# Side-chain swaps in a minibinder for a peptide ABC transporter substrate-binding protein

Our target is a peptide ABC transporter substrate-binding protein from Gammaproteobacteria.

Here is its sequence: MKSIPERDWKRIRDLKDELLNVACEQIFQRIEKLSADRAGQQHKTYLELYTLIKEEDKAIADMFDGLSRNSAFFKIAALKHNGVLTDKQMELFSEETQAVVKELCQFRR

And here is the starting minibinder: SIKQLMLKVAKELRKFLKALKEGDFDAQDYTQTEAAYAIGELYAEAEEEEKPYAFQAYGALVNEDKELLEKAISALENA

The predicted pose of the binder on its target:
Amino acid sequence: MKSIPERDWKRIRDLKDELLNVACEQIFQRIEKLSADRAGQQHKTYLELYTLIKEEDKAIADMFDGLSRNSAFFKIAALKHNGVLTDKQMELFSEETQAVVKELCQFRR
Amino acid sequence: SIKQLMLKVAKELRKFLKALKEGDFDAQDYTQTEAAYAIGELYAEAEEEEKPYAFQAYGALVNEDKELLEKAISALENA
């Protein structure tokens, strides 16, 4: 299989910073939700927050670390799977890239 | 060669599997990233008959599934 088309490689690089901010905002929203219910269980909530941050850091790495032409399809699939890349943004990629990403997402739980 | 890429993926998956078994979170992050890169290299060079190996490795890696990882490693080494 060929590497990602150059137009799509440029597209994901152009979107990267925006998508990172979207991913982080989603994490802050989860932090807020979790923290809001801490009354009477502050220690338990603190421990749950630690776990949340650790798991979200793994997801951030999956979506953003090691972005290259060879990994680009995998990163786009991770972004789509995690709800960071929208269906509308996915339409900006070529049909070839959309098809590869759709197939890759089928292997994600 | 494609065989060398398959063996490289198997090697990186073994490192990730070890990190999973040991509960070493820092090693998991590092080795998962290196394995993903190796899988990407295999996928980029694979013909249609080799792609199933890349997809099997990908699924095992992203799901962090020890049994799937063992199967993917074996398949890559015996291909």

Every structure and outcome that follows is a computed prediction, and none has been confirmed by experiment.

## Step 1: p.Asp65Tyr

We begin with p.Asp65Tyr, and the predicted verdict is a loss. Asp65, in a binder loop, forms a salt bridge with the target's Arg109. With tyrosine there, the binder can't be placed reliably, so we have no new contacts to inspect. Losing the charge pair is a plausible cause. The starting design remains the parent, our best so far.

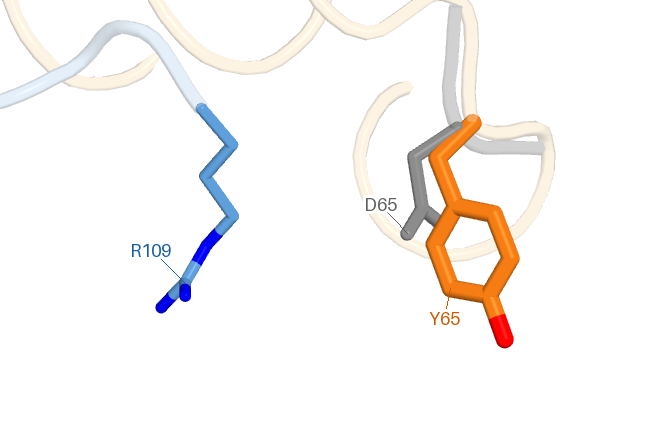
The p.Asp65Tyr swap beside target Arg109, with the old side chain in gray, the new one in orange and the target in blue. Dashes in these pictures mark polar contacts in a single prediction; the text counts only contacts that most of the models share.

## Step 2: p.Phe25Asp and p.Tyr37Gln

Together, p.Phe25Asp and p.Tyr37Gln appear to improve predicted binding. Both sit in the binder's second helix. Phe25 rests against target Lys54, and aspartate keeps that contact while adding a salt bridge. Tyr37 only grazes target Ser68, whereas the slimmer, more flexible glutamine hydrogen-bonds to it. Either could help, and this step can't separate them. We carry both forward.

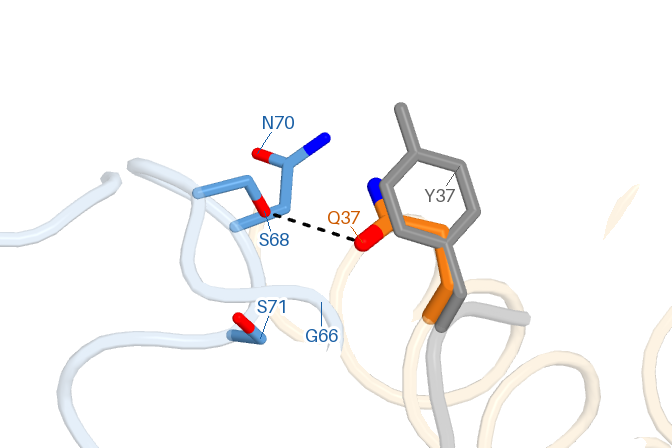
The p.Tyr37Gln swap with target Gly66, Ser68, Asn70 and Ser71.

## Step 3: p.Glu41Asp

Set the p.Glu41Asp variant beside the parent, and predicted affinity is similar. Glu41, in the binder's second helix, hardly meets target Asn70, while the shorter aspartate makes a hydrogen bond to it. Why no gain? Perhaps that bond merely replaces one with water. We keep the parent.

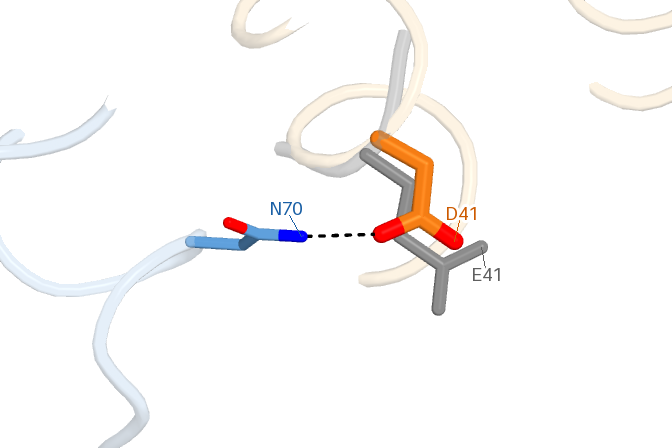
The p.Glu41Asp swap next to target Asn70.

## Step 4: p.Lys51Met and p.Tyr58Trp

If p.Lys51Met and p.Tyr58Trp go ahead, the parent is predicted to be the better binder. We're now in the binder's third helix, where Lys51 lies against target Met1 and methionine finds no lasting partner.

Binder Tyr58 nestles among target Phe74, Leu104, Phe107 and Arg108, and hydrogen-bonds to that arginine. Tryptophan keeps the hydrophobic neighbours but gives up Arg108, bonding to the Leu104 backbone instead. Binder Gln28 also loses its hydrogen bond to target Lys58. Any of these losses might matter, and neither swap stays.

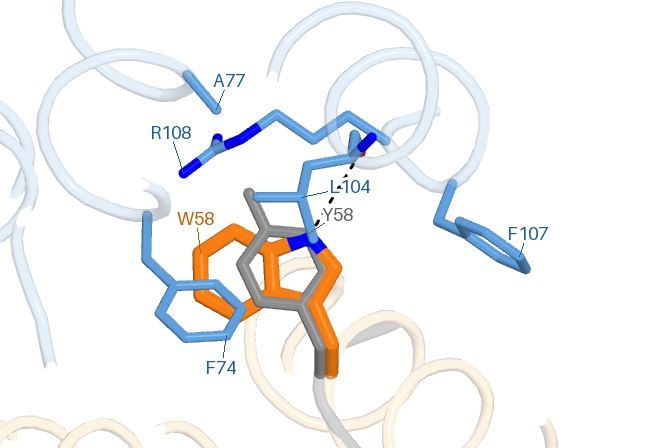
The p.Tyr58Trp swap among target Phe74, Ala77, Leu104, Phe107 and Arg108.

## Step 5: p.Asp25Phe

Assuming the binder acquires p.Asp25Phe, the modelled complex is about as stable as before. The restored ring still touches target Lys54, without the salt bridge. Target Met1 also loses its backbone hydrogen bond with binder Ala46 and its contact with binder Lys51.

Notice that this variant differs from the start only by Gln37, which suggests the glutamine supplies most of the gain in step 2. The parent keeps Asp25.

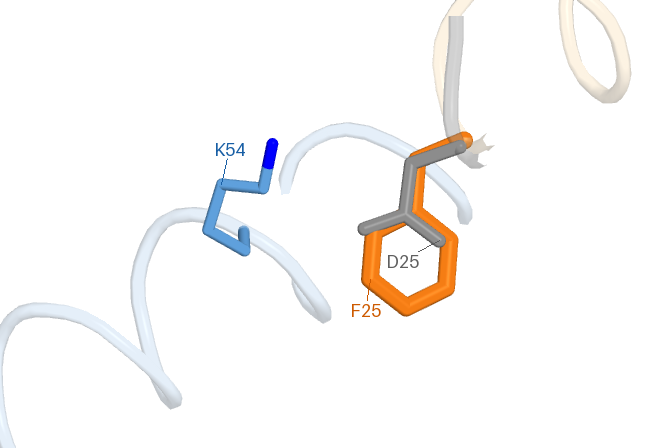
The p.Asp25Phe swap beside target Lys54.

## Step 6: p.Phe55Lys

For the p.Phe55Lys variant, predicted affinity stays about level. Phe55, in the binder's third helix, lies across target Glu103, Leu104 and Phe107. Lysine lets go of Leu104, keeps the others and forms a salt bridge with Glu103, while binder Ala46 loses its backbone bond to target Met1. The new charge pair may offset those losses. The parent stands.

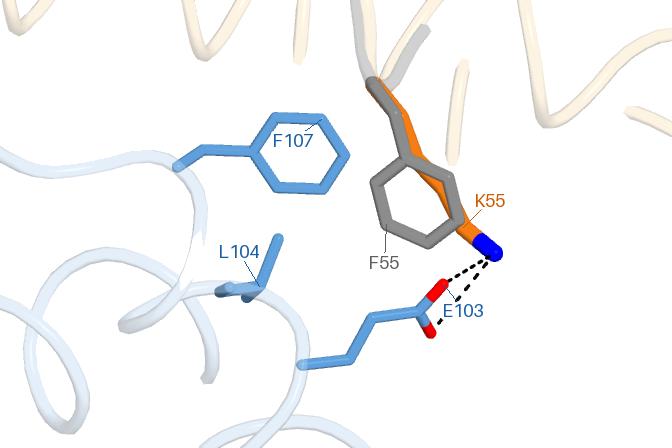
The p.Phe55Lys swap with target Glu103, Leu104 and Phe107.

## Step 7: p.Tyr43Phe and p.Gly59Phe

Next come p.Tyr43Phe and p.Gly59Phe, and the predicted verdict is a large loss. Tyr43, in the binder's second helix, contacts target Met1 and Phe73. Gly59, in its third, just brushes target Phe107.

The variant yields no trustworthy bound structure. A ring in place of glycine could crowd the interface, but the missing tyrosine hydroxyl could matter too. We drop both swaps.

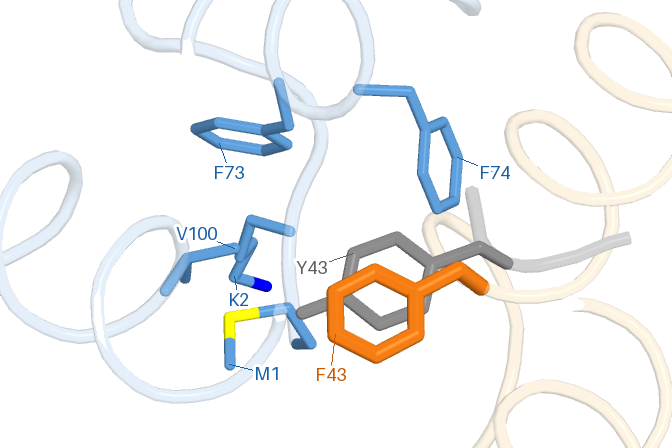
The p.Tyr43Phe swap among target Met1, Lys2, Phe73, Phe74 and Val100.

## Step 8: p.Ile39Ser and p.Lys51Leu

The pair p.Ile39Ser and p.Lys51Leu appears to leave predicted binding much the same. In the binder's second helix, serine touches target Phe74, as Ile39 does. At binder position 51, leucine trades contact with target Met1 for a glancing approach to Lys2, and Met1 also parts from binder Tyr43 and Ala46. Those contacts at the target's tip seem dispensable here. The parent is unchanged.

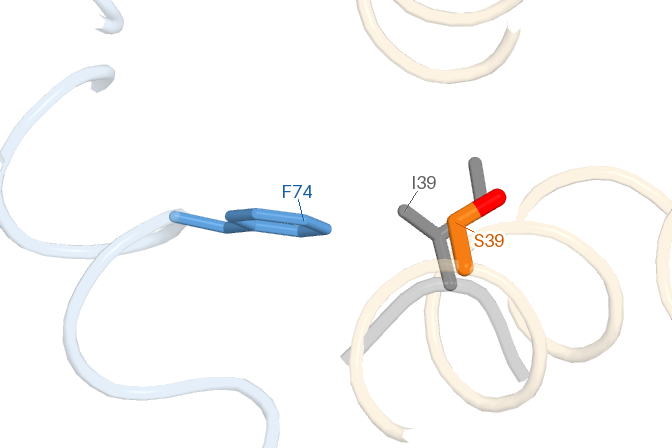
The p.Ile39Ser swap beside target Phe74.

## Step 9: p.Asp29Arg

Compare the p.Asp29Arg variant with the parent, and predicted affinity is far higher. Asp29, in the binder's second helix, holds a negative charge close to target Asp57. Arginine forms salt bridges with target Asp57 and Asp65, and leans on Ala61.

This swap comes alone, so it earns the credit. Turning repulsion into attraction probably explains the gain, which comes even though binder Gln28 loses its hydrogen bond to target Lys58. Arg29 joins the parent.

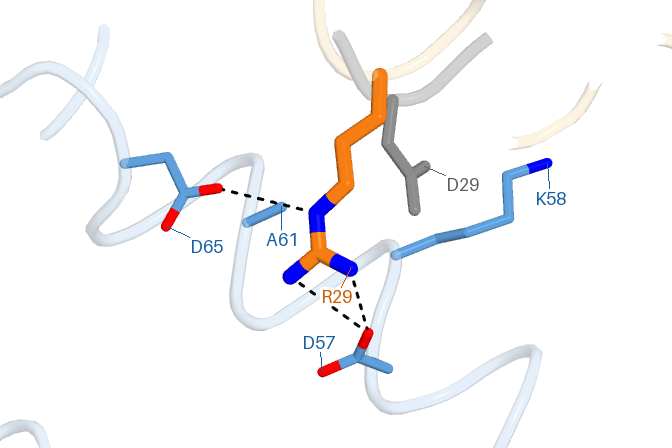
The p.Asp29Arg swap with target Asp57, Lys58, Ala61 and Asp65.

## Step 10: p.Ile39Glu and p.Tyr43Asn

If we make p.Ile39Glu and p.Tyr43Asn, the parent is expected to be the better binder by far. Binder position 39 still meets target Phe74, but now brings a charge to that hydrophobic ring. Binder Tyr43 contacts target Met1, Phe73 and Val100 in this parent. Asparagine touches Met1 and Phe74 instead, with a backbone hydrogen bond to Met1.

Elsewhere, binder Gln37 loses its bond to target Ser68, while binder Gln28 regains target Lys58. Partly burying a charge and removing an aromatic ring are both plausible costs. We take neither swap.

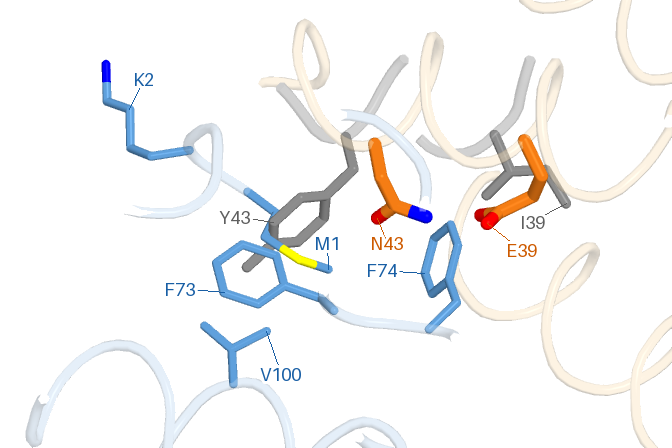
The p.Tyr43Asn and p.Ile39Glu swaps with target Met1, Lys2, Phe73, Phe74 and Val100.

## Step 11: p.Asp25Phe and p.Glu41Asp

Assuming the binder takes on p.Asp25Phe and p.Glu41Asp, the modelled complex is more stable. Binder position 25 gives up its salt bridge to target Lys54 and spreads its ring over Lys54, Glu55 and Lys58. Binder Asp26 takes over that bridge, and binder Gln28 both touches and hydrogen-bonds to Lys58. At binder position 41, a faint contact with target Asn70 again becomes a hydrogen bond.

Remember that each swap is neutral alone on the earlier parent. The difference may lie in their pairing or in the presence of Arg29. Both go forward.

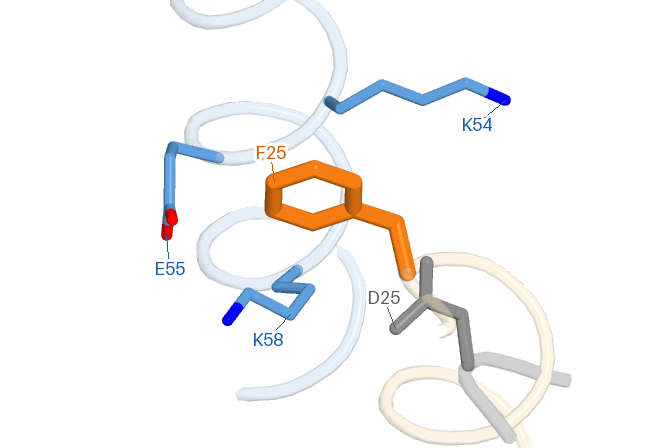
The p.Asp25Phe swap with target Lys54, Glu55 and Lys58.

## Step 12: p.Phe55Lys

For p.Phe55Lys on this parent, computed affinity holds roughly level. Once more, the binder exchanges the ring's contact with target Leu104 for a salt bridge to Glu103, and retains Phe107. Binder Lys51 loses its own bridge to Glu103, so one lysine may simply replace another. The backbone bond from binder Ala46 to target Met1 also goes. We keep Phe55.

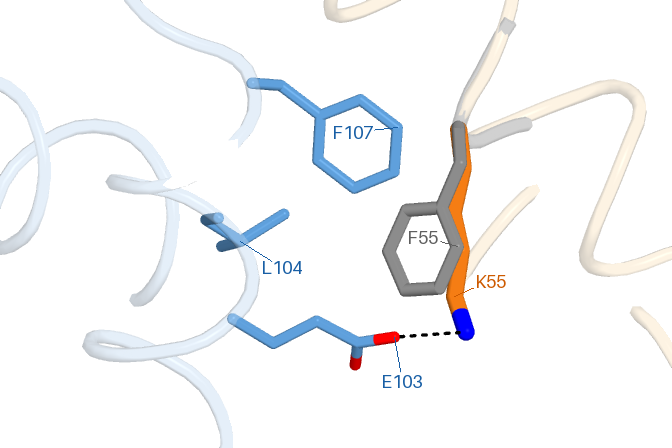
The p.Phe55Lys swap beside target Glu103, Leu104 and Phe107.

## Step 13: p.Ala36Val

Now take p.Ala36Val, where the predicted verdict is a gain. Ala36, in the binder's second helix, scarcely reaches target Phe74. Valine settles against the ring, probably filling a small hydrophobic gap. Binder Gln32 also picks up target Asp62, and binder Tyr58 shifts its packing from target Phe107 to Arg108. Val36 enters the parent.

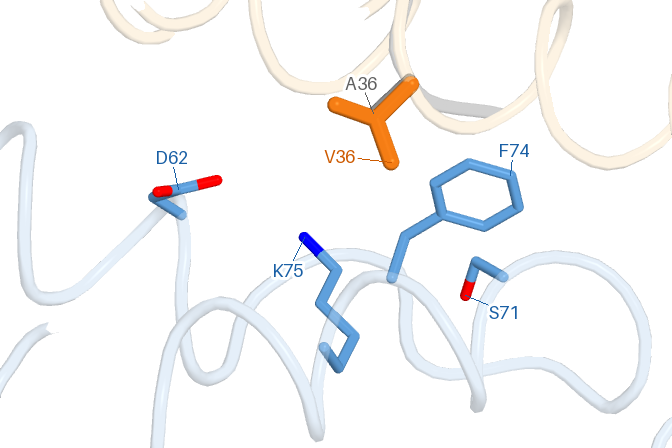
The p.Ala36Val swap among target Asp62, Ser71, Phe74 and Lys75.

## Step 14: p.Asp41Asn

The p.Asp41Asn swap appears to make little difference to predicted binding. Acid and amide both hydrogen-bond to target Asn70, so this binder position seems not to need a charge. Asp41 stays.

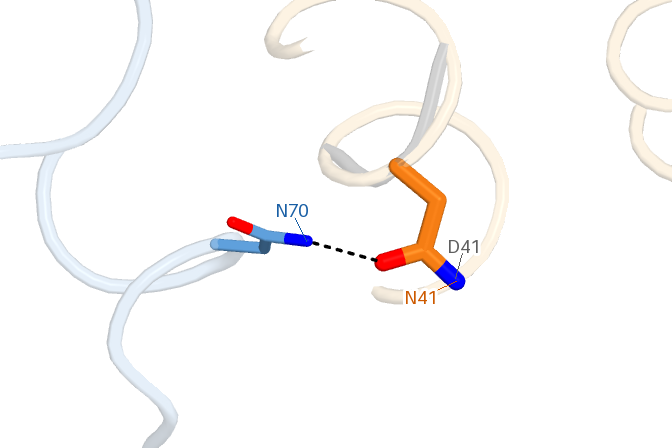
The p.Asp41Asn swap next to target Asn70.

## Step 15: p.Ile39Val

Put the p.Ile39Val variant against the parent, and expected affinity is similar. Valine is a carbon smaller but still reaches target Phe74, which may be enough. Binder Gln32 loses its packing with target Asp62, as does binder Tyr58 with target Arg108, at no evident cost. We retain Ile39.

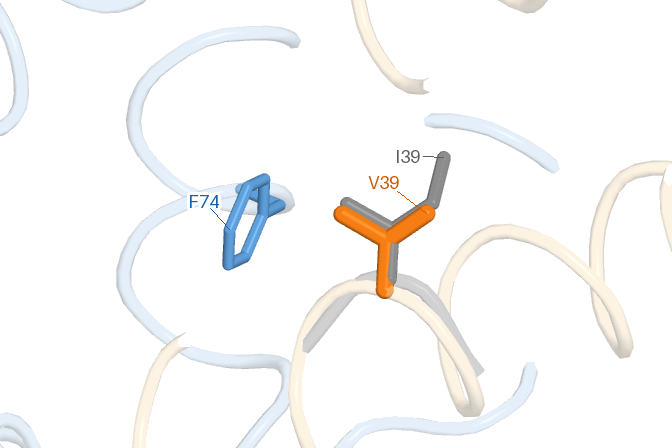
The p.Ile39Val swap beside target Phe74.

## Step 16: p.Val62Trp

If p.Val62Trp goes ahead, the parent is predicted to bind far better than the variant. Val62, in the binder's third helix, rests on target Arg108, and so does tryptophan. Elsewhere, binder Phe25 loses touch with target Lys58. The bulkier ring might nudge the binder out of position, but the contacts don't explain so large a drop. Val62 stays.

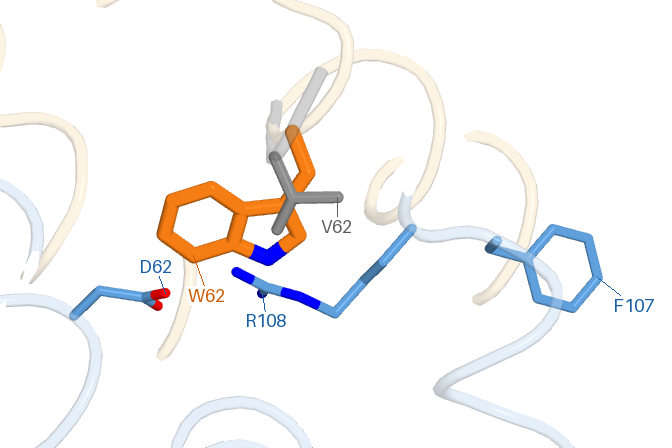
The p.Val62Trp swap with target Asp62, Phe107 and Arg108.

## The design with p.Asp29Arg, p.Ala36Val, p.Tyr37Gln and p.Glu41Asp

Our best design is therefore the parent from step 13, predicted to bind far better than the start and modelled with a confident interface. Binder position 25 is back to its original phenylalanine.

Here is the sequence: SIKQLMLKVAKELRKFLKALKEGDFDAQRYTQTEAVQAIGDLYAEAEEEEKPYAFQAYGALVNEDKELLEKAISALENA

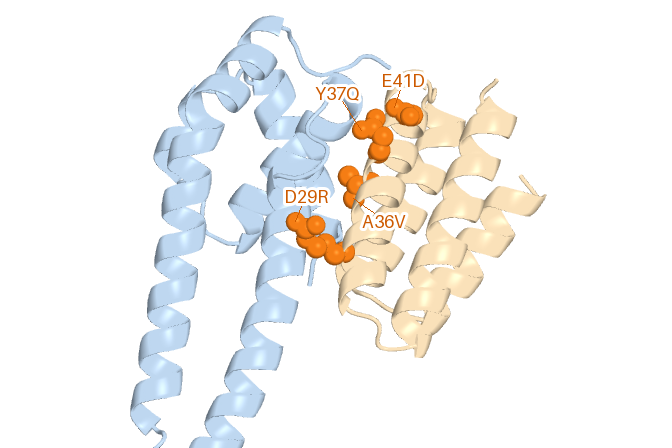
The whole final complex, with the target in pale blue, the binder in pale orange and side chains that differ from the start as orange spheres.

## What this target wants from a binder

Above all, the predictions favor arginine at binder position 29, facing the target's acidic Asp57 and Asp65. They also favor a compact hydrophobic valine at 36, against target Phe74, and a hydrogen-bonding glutamine at 37, by target Ser68. Binder Phe25 and Asp41 are favored together, with Arg29 present, although asparagine serves as well at 41.

Around these, binder Tyr43 and Tyr58 cover the target's hydrophobic patch of Phe73, Phe74 and Leu104, and binder Asp65 is better kept than turned into tyrosine. There is more freedom at binder position 55, which accepts phenylalanine or lysine, and at 39, which accepts smaller uncharged side chains.

The predictions argue against an acid at binder position 29 and tryptophan's bulk at 62. They also caution against replacing either of those tyrosines, placing an acid at 39 or putting a ring at 59, though these warnings come from paired swaps. And a new hydrogen bond or salt bridge is no guarantee, since several leave predicted binding where it is.